User: The target is a DUF5753 domain-containing protein from Actinomycetes, possibly just one domain of it: MGVDVVLVRVERKGTSPKRRHARQVAVVLDTQDRFARLCVSSSLPMLSRADPYGTLVLTRQETNQFVSEVEAESVRSEDPELKDLLGEVLGLARCCEAQEGSELRLEGD

The starting binder is this nanobody: QVQLQESGGGLVQPGGSLRLSCAASGSGFSKYDFGWYRQPPGKQREWVATILQLSQAIYADSVKGRFAISRDNAKNTVYLQMNDLKPEDTAVYYCNAANPLDSSWGQGTQVTVSS

Backbone model:
């Protein structure tokens, strides 16, 4: 059921959209389903879109909103393990924002 | 709430190595992510590498395989080992600390790669 957060580098070869190459750069694993449970119960615009049984690819603008939502949830949480996990998720999202050609993917099972 | 001081910059020949240090003072070192950024002459600051709270390291494509970021929570210090340096690595290197509430920057250390 977990939702892993995956940082991906995408290259566009030539001018064709079909010639994109994706490479996984880093991942935060949701092995205890803590992030998945947060997403499923959330009413926030980006977190609530996560699918524990599918993949969600965020645009750069969506990633910016996602960063804000994870920051807010990290501050709100009283669970130290969730706070640590959200800190890792936030770190990956910020790396995505830091380099063009990066995508953040929320990957369910 | 954390103050950062970079050191270890200098002049080095192409192919050489340097190790940068970022000493952090204040509280909560283990709860921060740390990053290295650089500003080449006449260009905008660019991201180099990040080390997460739980020590996962993530690199910009331009430095992957040549640079290694690490952290020592006991010494409140972040390192950037830079190997196989190239002229395009010439820049002022900045340490950054971030958590959900706060972001802090050091004053920078100059790295010059020139023959």
């Amino acid at each position: 059921m977990g939702v892993d957060v995956v940082l991906v580098r995408v290259e566009r070869k030539g001018t064709s959209p079909k010639r994109r190459h994706a490479r996984q750069v880093a991942v935060v694993l949701d092995t205890q389903d803590r992030f998945a449970r947060l997403c499923v119960s959330s009413s926030l615009p980006m977190l609530s879109r996560a699918d524990p049984y599918g993949t969600l690819v965020l645009t750069r603008q969506e990633t910016n909103q996602f960063v804000s939502e994870v920051e807010a949830e990290s501050v709100r949480s009283e669970d130290p393990e969730l706070k640590d996990l959200l800190g890792e998720v936030l770190g990956l999202a910020r790396c995505c924002e830091a380099q063009e050609g990066s995508e953040l993917r929320l990957e369910g099972d | 709430q954390v103050q950062l001081q970079e050191s270890g910059g200098g002049l080095v020949q192409p192919g050489g190595s340097l190790r940068l240090s970022c000493a952090a003072s204040g509280s909560g070192f283990s709860k921060y992510d740390f990053g290295w950024y650089r500003q080449p002459p006449g260009k905008q600051r660019e991201w180099v590498a990040t080390i997460l709270q739980l020590s996962q390291a993530i690199y910009a494509d331009s430095v992957k395989g040549r640079f290694a970021i690490s952290r020592d929570n006991a010494k409140n210090t972040v390192y950037l080992q830079m190997n196989d340096l190239k002229p395009e690595d010439t820049a002022v290197y900045y340490c950054n600390a971030a958590n959900p509430l706060d972001s802090s920057w050091g004053q920078g250390t100059q790295v010059t790669v020139s023959s």

How does it sit?

Advisor: Every structure and outcome here is predicted, with no binding measurements behind it. Numbering runs sequentially along each chain, without an antibody scheme.

The nanobody lies along the target helix spanning Asp84 to Ala98. CDR1 and CDR2 meet its acidic Asp84 and Glu88, while binder Trp47, Thr50 and Ile58 surround its Cys95. CDR2 also reaches the target strand at Ala26 and Val27, and CDR3 reaches Ser74 and Val75 on another helix. Framework Asp61 forms salt bridges with target Arg9 and Arg23.

User: The first round changes the binder's Gln53 to Ala, Ala98 to Phe and Leu101 to Val. Gln53 hydrogen-bonds to target Asp84 and Glu88, Ala98 grazes Arg94, and Leu101 rests on Val75. What happens?

Advisor: The combination is predicted to boost binding greatly and becomes the incumbent, the design to beat. Ala53 keeps only the backbone bond to Glu88, Val101 withdraws somewhat, and Phe98 lies against target Arg94. An aromatic ring suits arginine's long, flat-ended side chain, though no replacement is isolated.

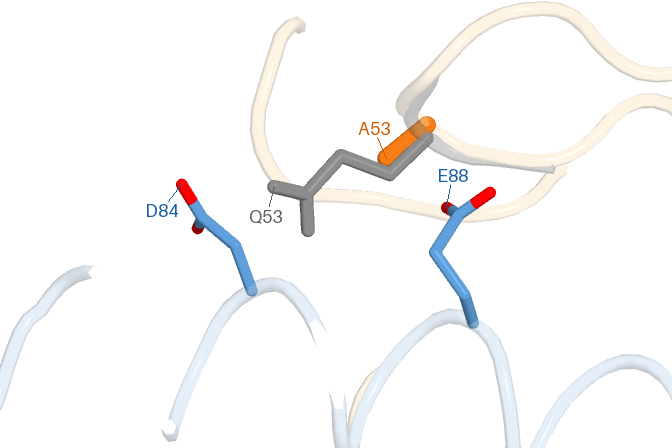
Gln53 to Ala near target Asp84 and Glu88, with the old side chain gray, the new one orange and target residues blue. Throughout, dashed lines are the polar contacts of just the one model drawn; only those that persist from model to model count as bonds in the text.

User: What about Ser55 to Gly, at a CDR2 position with no lasting target contact?

Advisor: It is predicted to be harmless but no improvement, so the incumbent stays. Glycine makes no contact either.

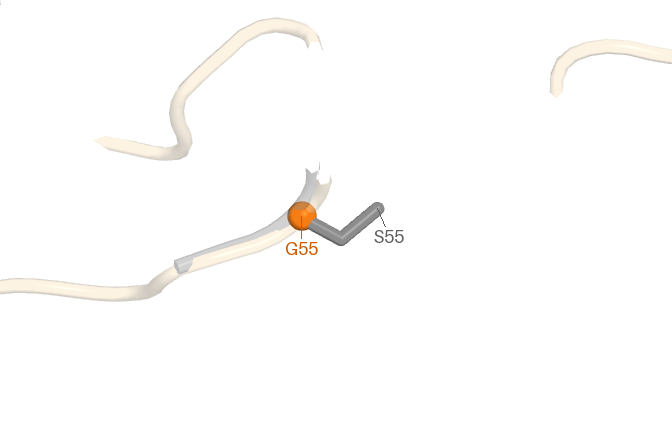
Ser55 to Gly, with no target residue close enough to draw.

User: Next come Leu52 to Phe, Leu54 to His and Phe98 to Tyr. Both leucines touch target Glu88, Leu52 also meets Gly91, and Phe98 covers Arg94.

Advisor: These are expected to hurt badly and are dropped. No reliable binding arrangement emerges. A ring at 52 may crowd the helix, but that is only inference.

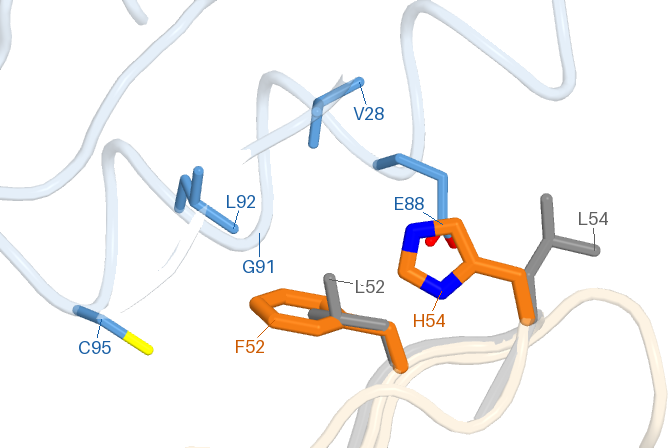
Leu52 to Phe and Leu54 to His, overlaid on the earlier pose near target Val28, Glu88, Gly91 and Leu92.

User: And Leu54 to Lys? The leucine leans on target Glu88 and bonds to it through the backbone.

Advisor: This is expected to help, giving a new incumbent. Lysine keeps both interactions, and binder Pro100 gains contact with target Gly87. Positive charge probably suits this acidic patch, although no salt bridge appears.

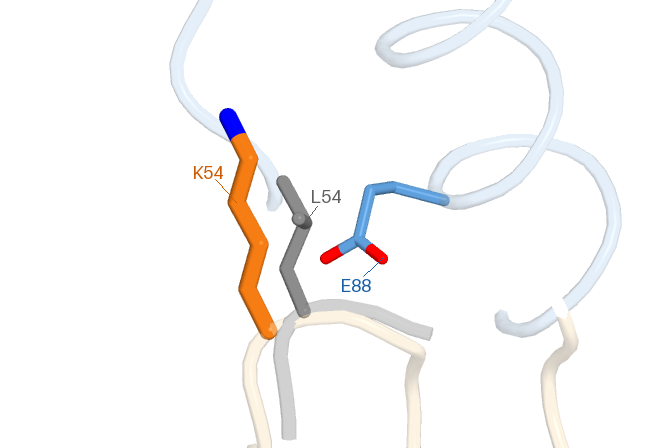
Leu54 to Lys beside target Glu88.

User: How does Asn96 to Gly fare? This residue at the base of CDR3 has no stable target partner.

Advisor: The prediction is sharply diminished binding, so Asn96 stays. Glycine touches nothing either, yet binder Ala53 loses its bond to target Glu88, Gln56 leaves Ala26, and Phe98 leaves Leu90. Asparagine may support the loops' shape, which flexible glycine would loosen.

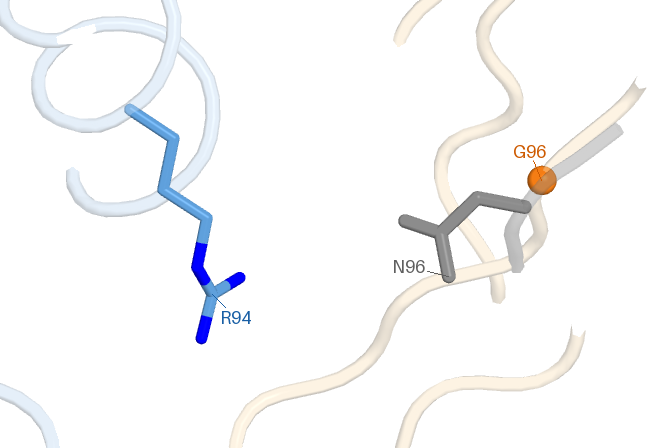
Asn96 to Gly near target Arg94.

User: Consider Leu52 to Tyr, Gln56 to Tyr and Tyr59 to Gln. Leu52 touches target Glu88 and Gly91, Gln56 meets Ala26 and bonds to Val27's backbone, and Tyr59's backbone bonds to Arg9.

Advisor: This set is predicted to be very harmful and is discarded. The model cannot place the binder convincingly. Added rings may crowd the space between helix and strand.

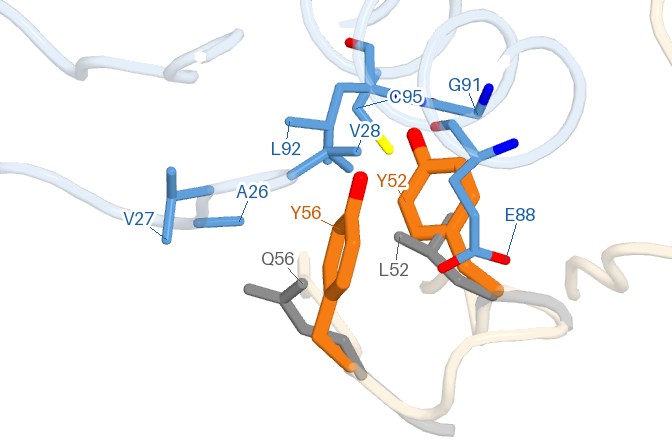
Leu52 to Tyr and Gln56 to Tyr, overlaid on the earlier pose near target Ala26, Val27, Glu88 and Gly91.

User: What of Lys31 to Ile, Ile58 to Val and Phe98 to Tyr? Lys31 salt-bridges target Asp84, Ile58 touches Ala26, Leu92 and Cys95, and Phe98 now spans Leu90, Gly91 and Arg94.

Advisor: Together they are expected to hurt, and the incumbent holds. The salt bridge disappears, Val58 reaches only Cys95, and Tyr98 bonds to target Glu71 but leaves Leu90 and Gly91. Lost charge pairing and thinner packing could both contribute.

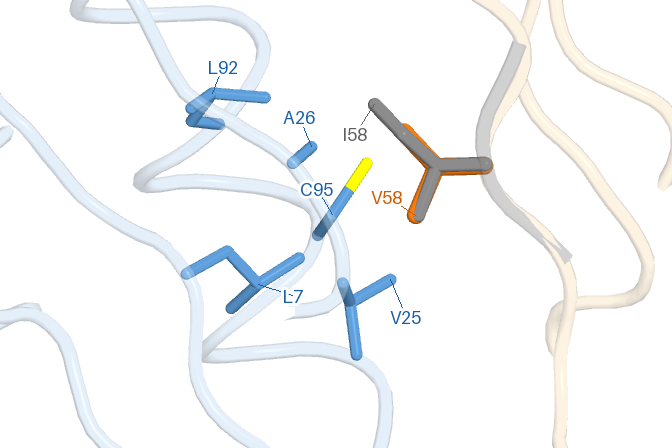
Ile58 to Val among target Leu7, Val25, Ala26, Leu92 and Cys95.

User: Now Lys54 to Ser, Tyr59 to Lys and Pro100 to Gln. Lys54 contacts target Glu88, Tyr59 bonds to Arg9, and Pro100 nestles among Glu71, Ser74, Gly87 and Leu90.

Advisor: Predicted binding is greatly diminished, so none is kept. Ser54 bonds to Glu88, Lys59 only brushes Arg9 and Gln99, and Gln100 retains Ser74 while bonding to target Lys83's backbone. New hydrogen bonds apparently cannot replace the lost packing and charge.

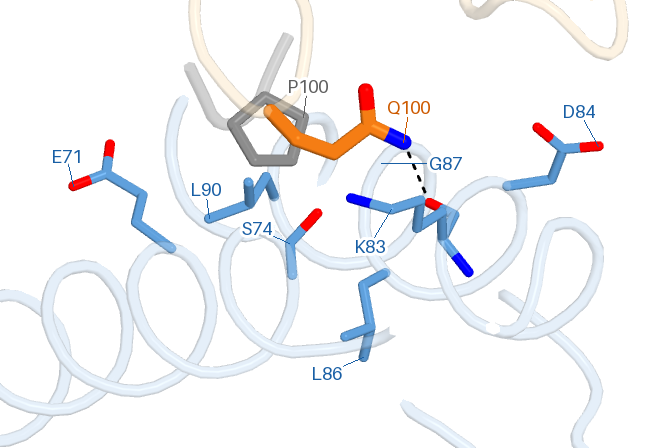
Pro100 to Gln near target Glu71, Ser74, Lys83, Gly87 and Leu90.

User: Suppose CDR3 takes Phe98 to Tyr, Asn99 to Arg and Pro100 to Arg. All three touch target Leu90, Asn99 only faintly.

Advisor: The trio is predicted to be harmful and is set aside. Both arginines salt-bridge target Asp84, and Lys54 pairs with Glu88, but all three new residues miss Leu90. That nonpolar contact may matter more than extra charge pairs.

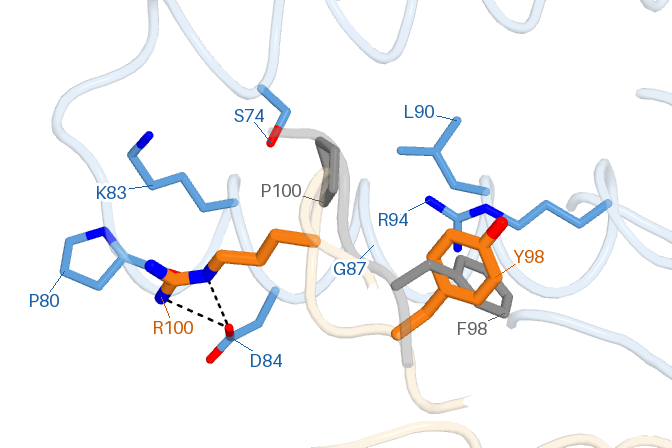
Pro100 to Arg and Phe98 to Tyr near target Lys83, Asp84, Leu90 and Arg94.

User: What does Lys31 to Asn do, where the lysine pairs with target Asp84?

Advisor: It is expected to hurt, so lysine remains. Short, neutral asparagine finds no lasting partner. Since this replacement stands alone, it argues that the salt bridge matters.

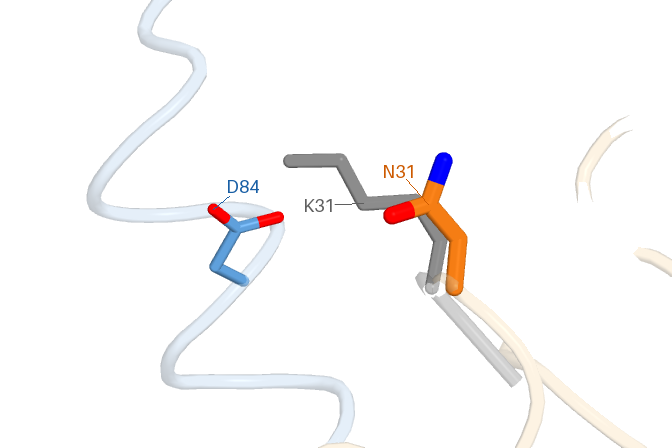
Lys31 to Asn near target Asp84.

User: And Thr50 to Val, where threonine sits against target Cys95?

Advisor: A large drop in binding is predicted, and Thr50 stays. Valine still touches Cys95, while binder Phe98 loses target Leu90. The side chains are similar in shape, so the hydroxyl may matter, but the contacts leave the size of the loss unexplained.

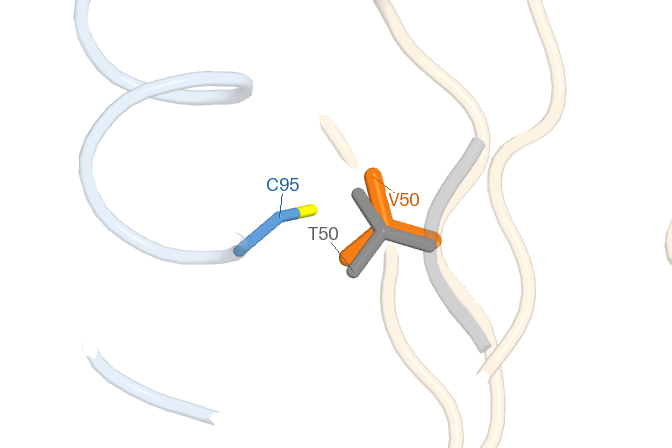
Thr50 to Val beside target Cys95.

User: Take Ala53 to Arg, Gln56 to Leu and Tyr59 to Thr. The old residues hydrogen-bond to target Glu88, Val27 and Arg9, respectively.

Advisor: They are predicted to be harmless overall, leaving the incumbent in place. Arg53 salt-bridges target Asp84 and Leu56 keeps touching Ala26, but the bonds to Val27 and Arg9 go. Gains and losses may cancel.

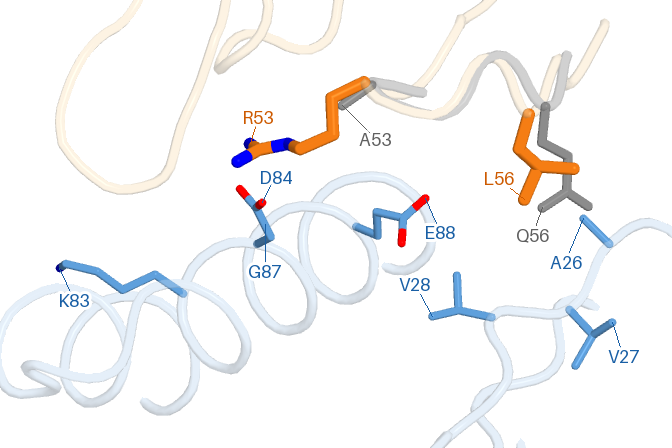
Ala53 to Arg and Gln56 to Leu near target Ala26, Val27, Asp84 and Glu88.

User: How about Asp33 to Thr, Leu52 to Thr and Val101 to Asp? Asp33 sits near the like-charged target Glu88, Leu52 touches Glu88 and Gly91, and Val101 skims Val75.

Advisor: These are expected neither to help nor to hurt, and are not adopted. The repulsion disappears, Thr52 bonds to Glu88, and Asp101 pairs with target Lys83. Losing leucine's packing may offset those gains.

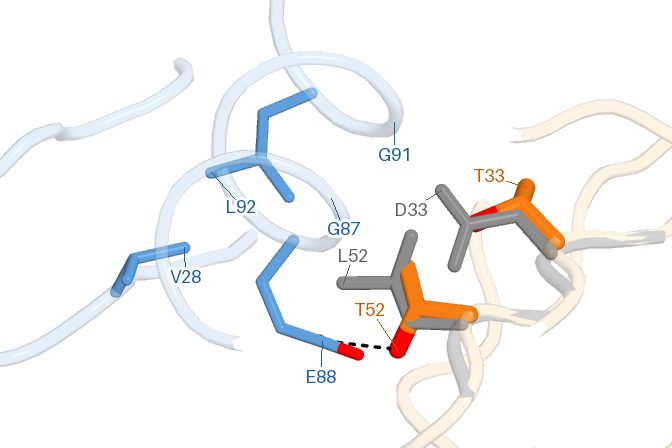
Leu52 to Thr and Asp33 to Thr near target Gly87, Glu88 and Gly91.

User: Then Ala53 to Pro, Lys54 to Gly and Gln56 to Trp? The first two bond to target Glu88 through their backbones, and Gln56 holds Ala26 and Val27.

Advisor: Severe harm is predicted, so the incumbent stands. The binder finds no dependable position. Proline lacks a backbone hydrogen to donate, glycine adds flexibility and tryptophan adds bulk, so any could disrupt CDR2.

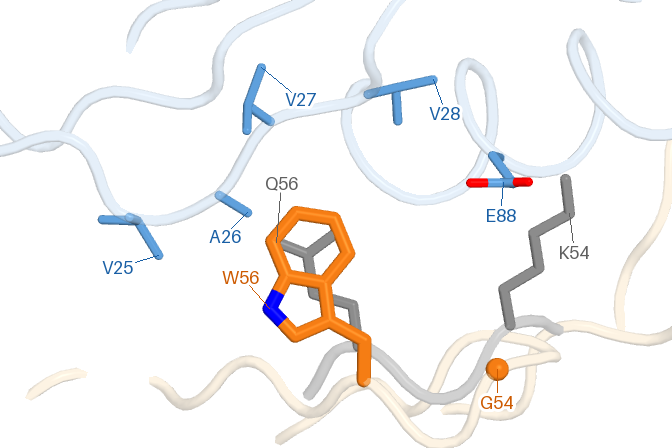
Gln56 to Trp and Lys54 to Gly near target Ala26, Val27 and Glu88.

User: What follows from Lys31 to Tyr, Thr50 to Phe and Ala53 to Asn? Their current partners are target Asp84, Cys95 and Glu88, respectively.

Advisor: The set is expected to hurt considerably and is dropped. Phe50 spreads over target Arg94, Cys95 and Ala98, but Tyr31 and Asn53 lose contact, and Lys54 loses its backbone bond. The ring may pry the binder off the acidic patch.

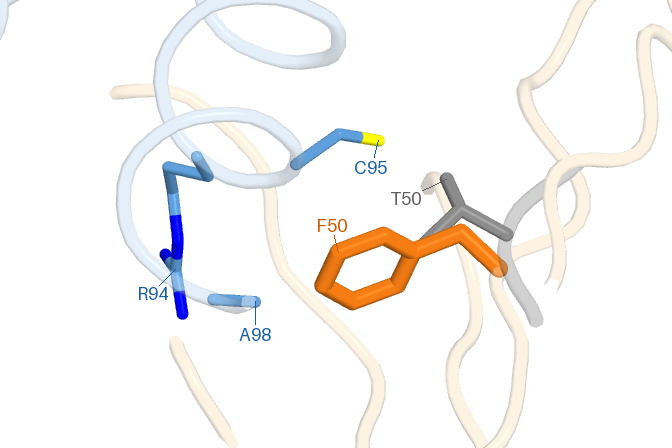
Thr50 to Phe against target Arg94, Cys95 and Ala98.

User: Next are Leu52 to Ala, Tyr59 to Phe and Asn99 to Tyr. Leu52 rests on target Glu88 and Gly91, Tyr59 bonds to Arg9, and Asn99 grazes Leu90.

Advisor: They are predicted to diminish binding steeply and are not kept. No trustworthy complex forms. Alanine might leave a hollow against the helix, though the other replacements could be responsible.

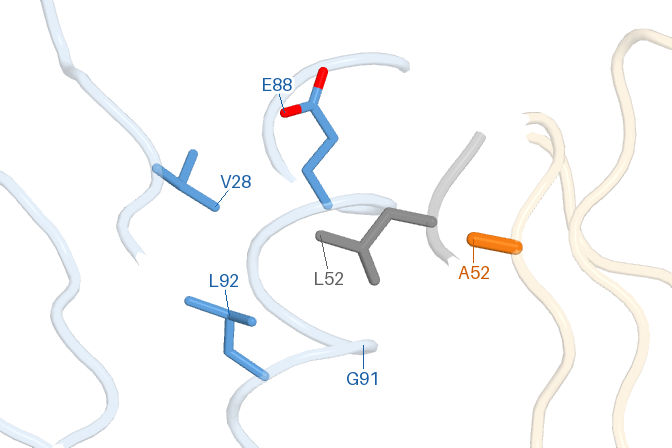
Leu52 to Ala near target Val28, Glu88, Gly91 and Leu92.

User: What about Asp33 to Asn, Ala57 to Pro and Tyr59 to Gln? Asp33 faces target Glu88, Ala57 has no regular partner, and Tyr59's backbone bonds to Arg9.

Advisor: This combination is predicted to be helpful and becomes the incumbent. Asn33 bonds to target Gly87's backbone, Pro57 makes no contact, and Gln59 just brushes Arg9. Relieved repulsion and a stiffer CDR2 are plausible reasons, neither isolated.

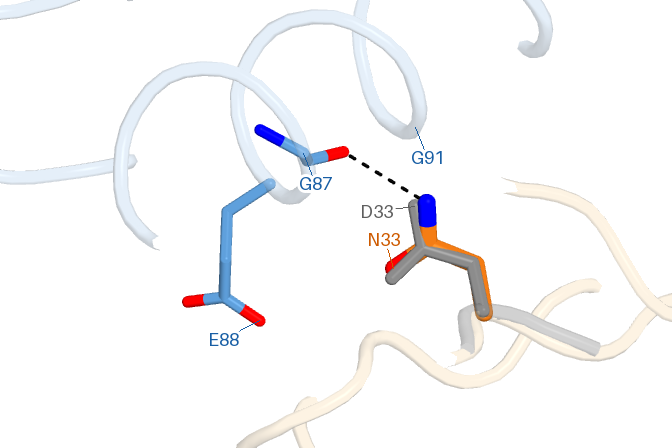
Asp33 to Asn near target Gly87, Glu88 and Gly91.

User: And Asn33 to Gln, Pro100 to Leu and Val101 to Ile? Asn33 bonds to target Gly87, Pro100 meets Glu71, Ser74, Gly87 and Leu90, and Val101 skims Val75.

Advisor: The prediction is harmless but without benefit, so the incumbent remains. Gln33 keeps the bond, Leu100 trades target Ser74 for Leu86, and Ile101 loses touch. Similar chemistry seems to preserve the fit.

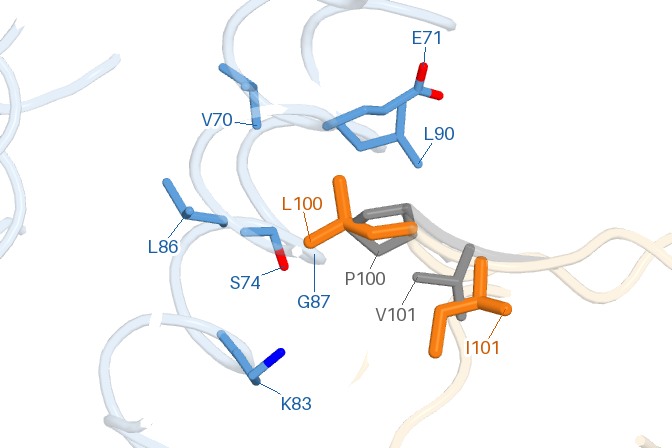
Pro100 to Leu and Val101 to Ile near target Glu71, Ser74, Leu86, Gly87 and Leu90.

User: How do Thr50 to His, Ala53 to Trp and Lys54 to Ile fare? Thr50 touches target Cys95, and the other two bond to Glu88.

Advisor: They are expected to hurt greatly and are discarded. His50 adds target Arg94 and Trp53 covers Asp84, Gly87 and Glu88, but the backbone bonds from 53 and 54 vanish, as does Gln56's bond to Val27. Bulk probably displaces CDR2.

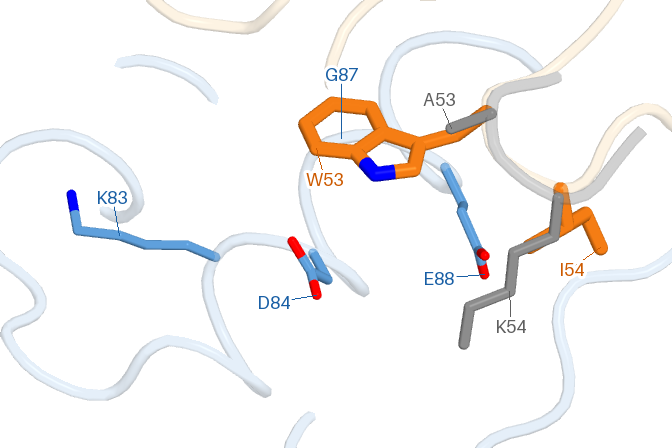
Ala53 to Trp and Lys54 to Ile near target Lys83, Asp84, Gly87 and Glu88.

User: Which design is best overall?

Advisor: The incumbent, with a confidently modelled interface and far better predicted binding than the start: QVQLQESGGGLVQPGGSLRLSCAASGSGFSKYNFGWYRQPPGKQREWVATILAKSQPIQADSVKGRFAISRDNAKNTVYLQMNDLKPEDTAVYYCNAFNPVDSSWGQGTQVTVSS

It carries Asp33 to Asn, Gln53 to Ala, Leu54 to Lys, Ala57 to Pro, Tyr59 to Gln, Ala98 to Phe and Leu101 to Val.

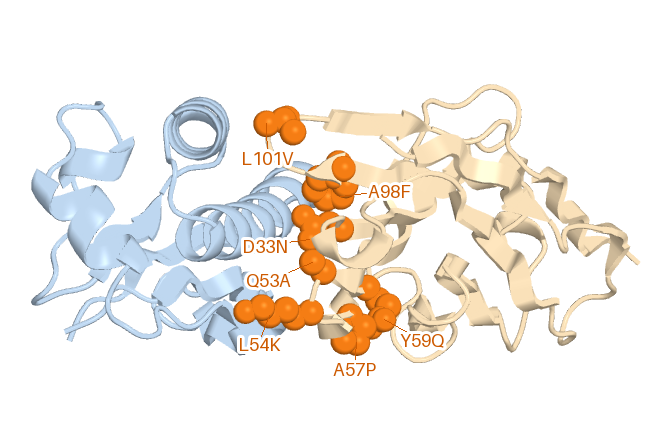
The final complex, with the target pale blue, the binder pale orange and side chains differing from the start as orange spheres.

User: What does this target want from a binder?

Advisor: At the target's acidic Asp84 and Glu88, the predictions favor lysines at binder 31 and 54, a neutral amide at 33, and intact backbone bonds from 53 and 54. Along the helix, they favor Leu52 over target Gly91, with Trp47, Thr50 and Ile58 around Cys95. In CDR3, they favor Phe98 against target Leu90 and Arg94, nonpolar proline or leucine at 100, and Asn96 as likely support. Binder Gln56 holds the target strand, and Asp61, never varied, pairs with Arg9 and Arg23.

The clearest things to avoid are removing Lys31's charge, valine at 50 and glycine at 96. Rings at 50, 52 or 56 and tyrosine at 98 also accompany predicted losses, though only in combinations. Extra salt bridges or hydrogen bonds bring no predicted gain when they cost the existing close fit.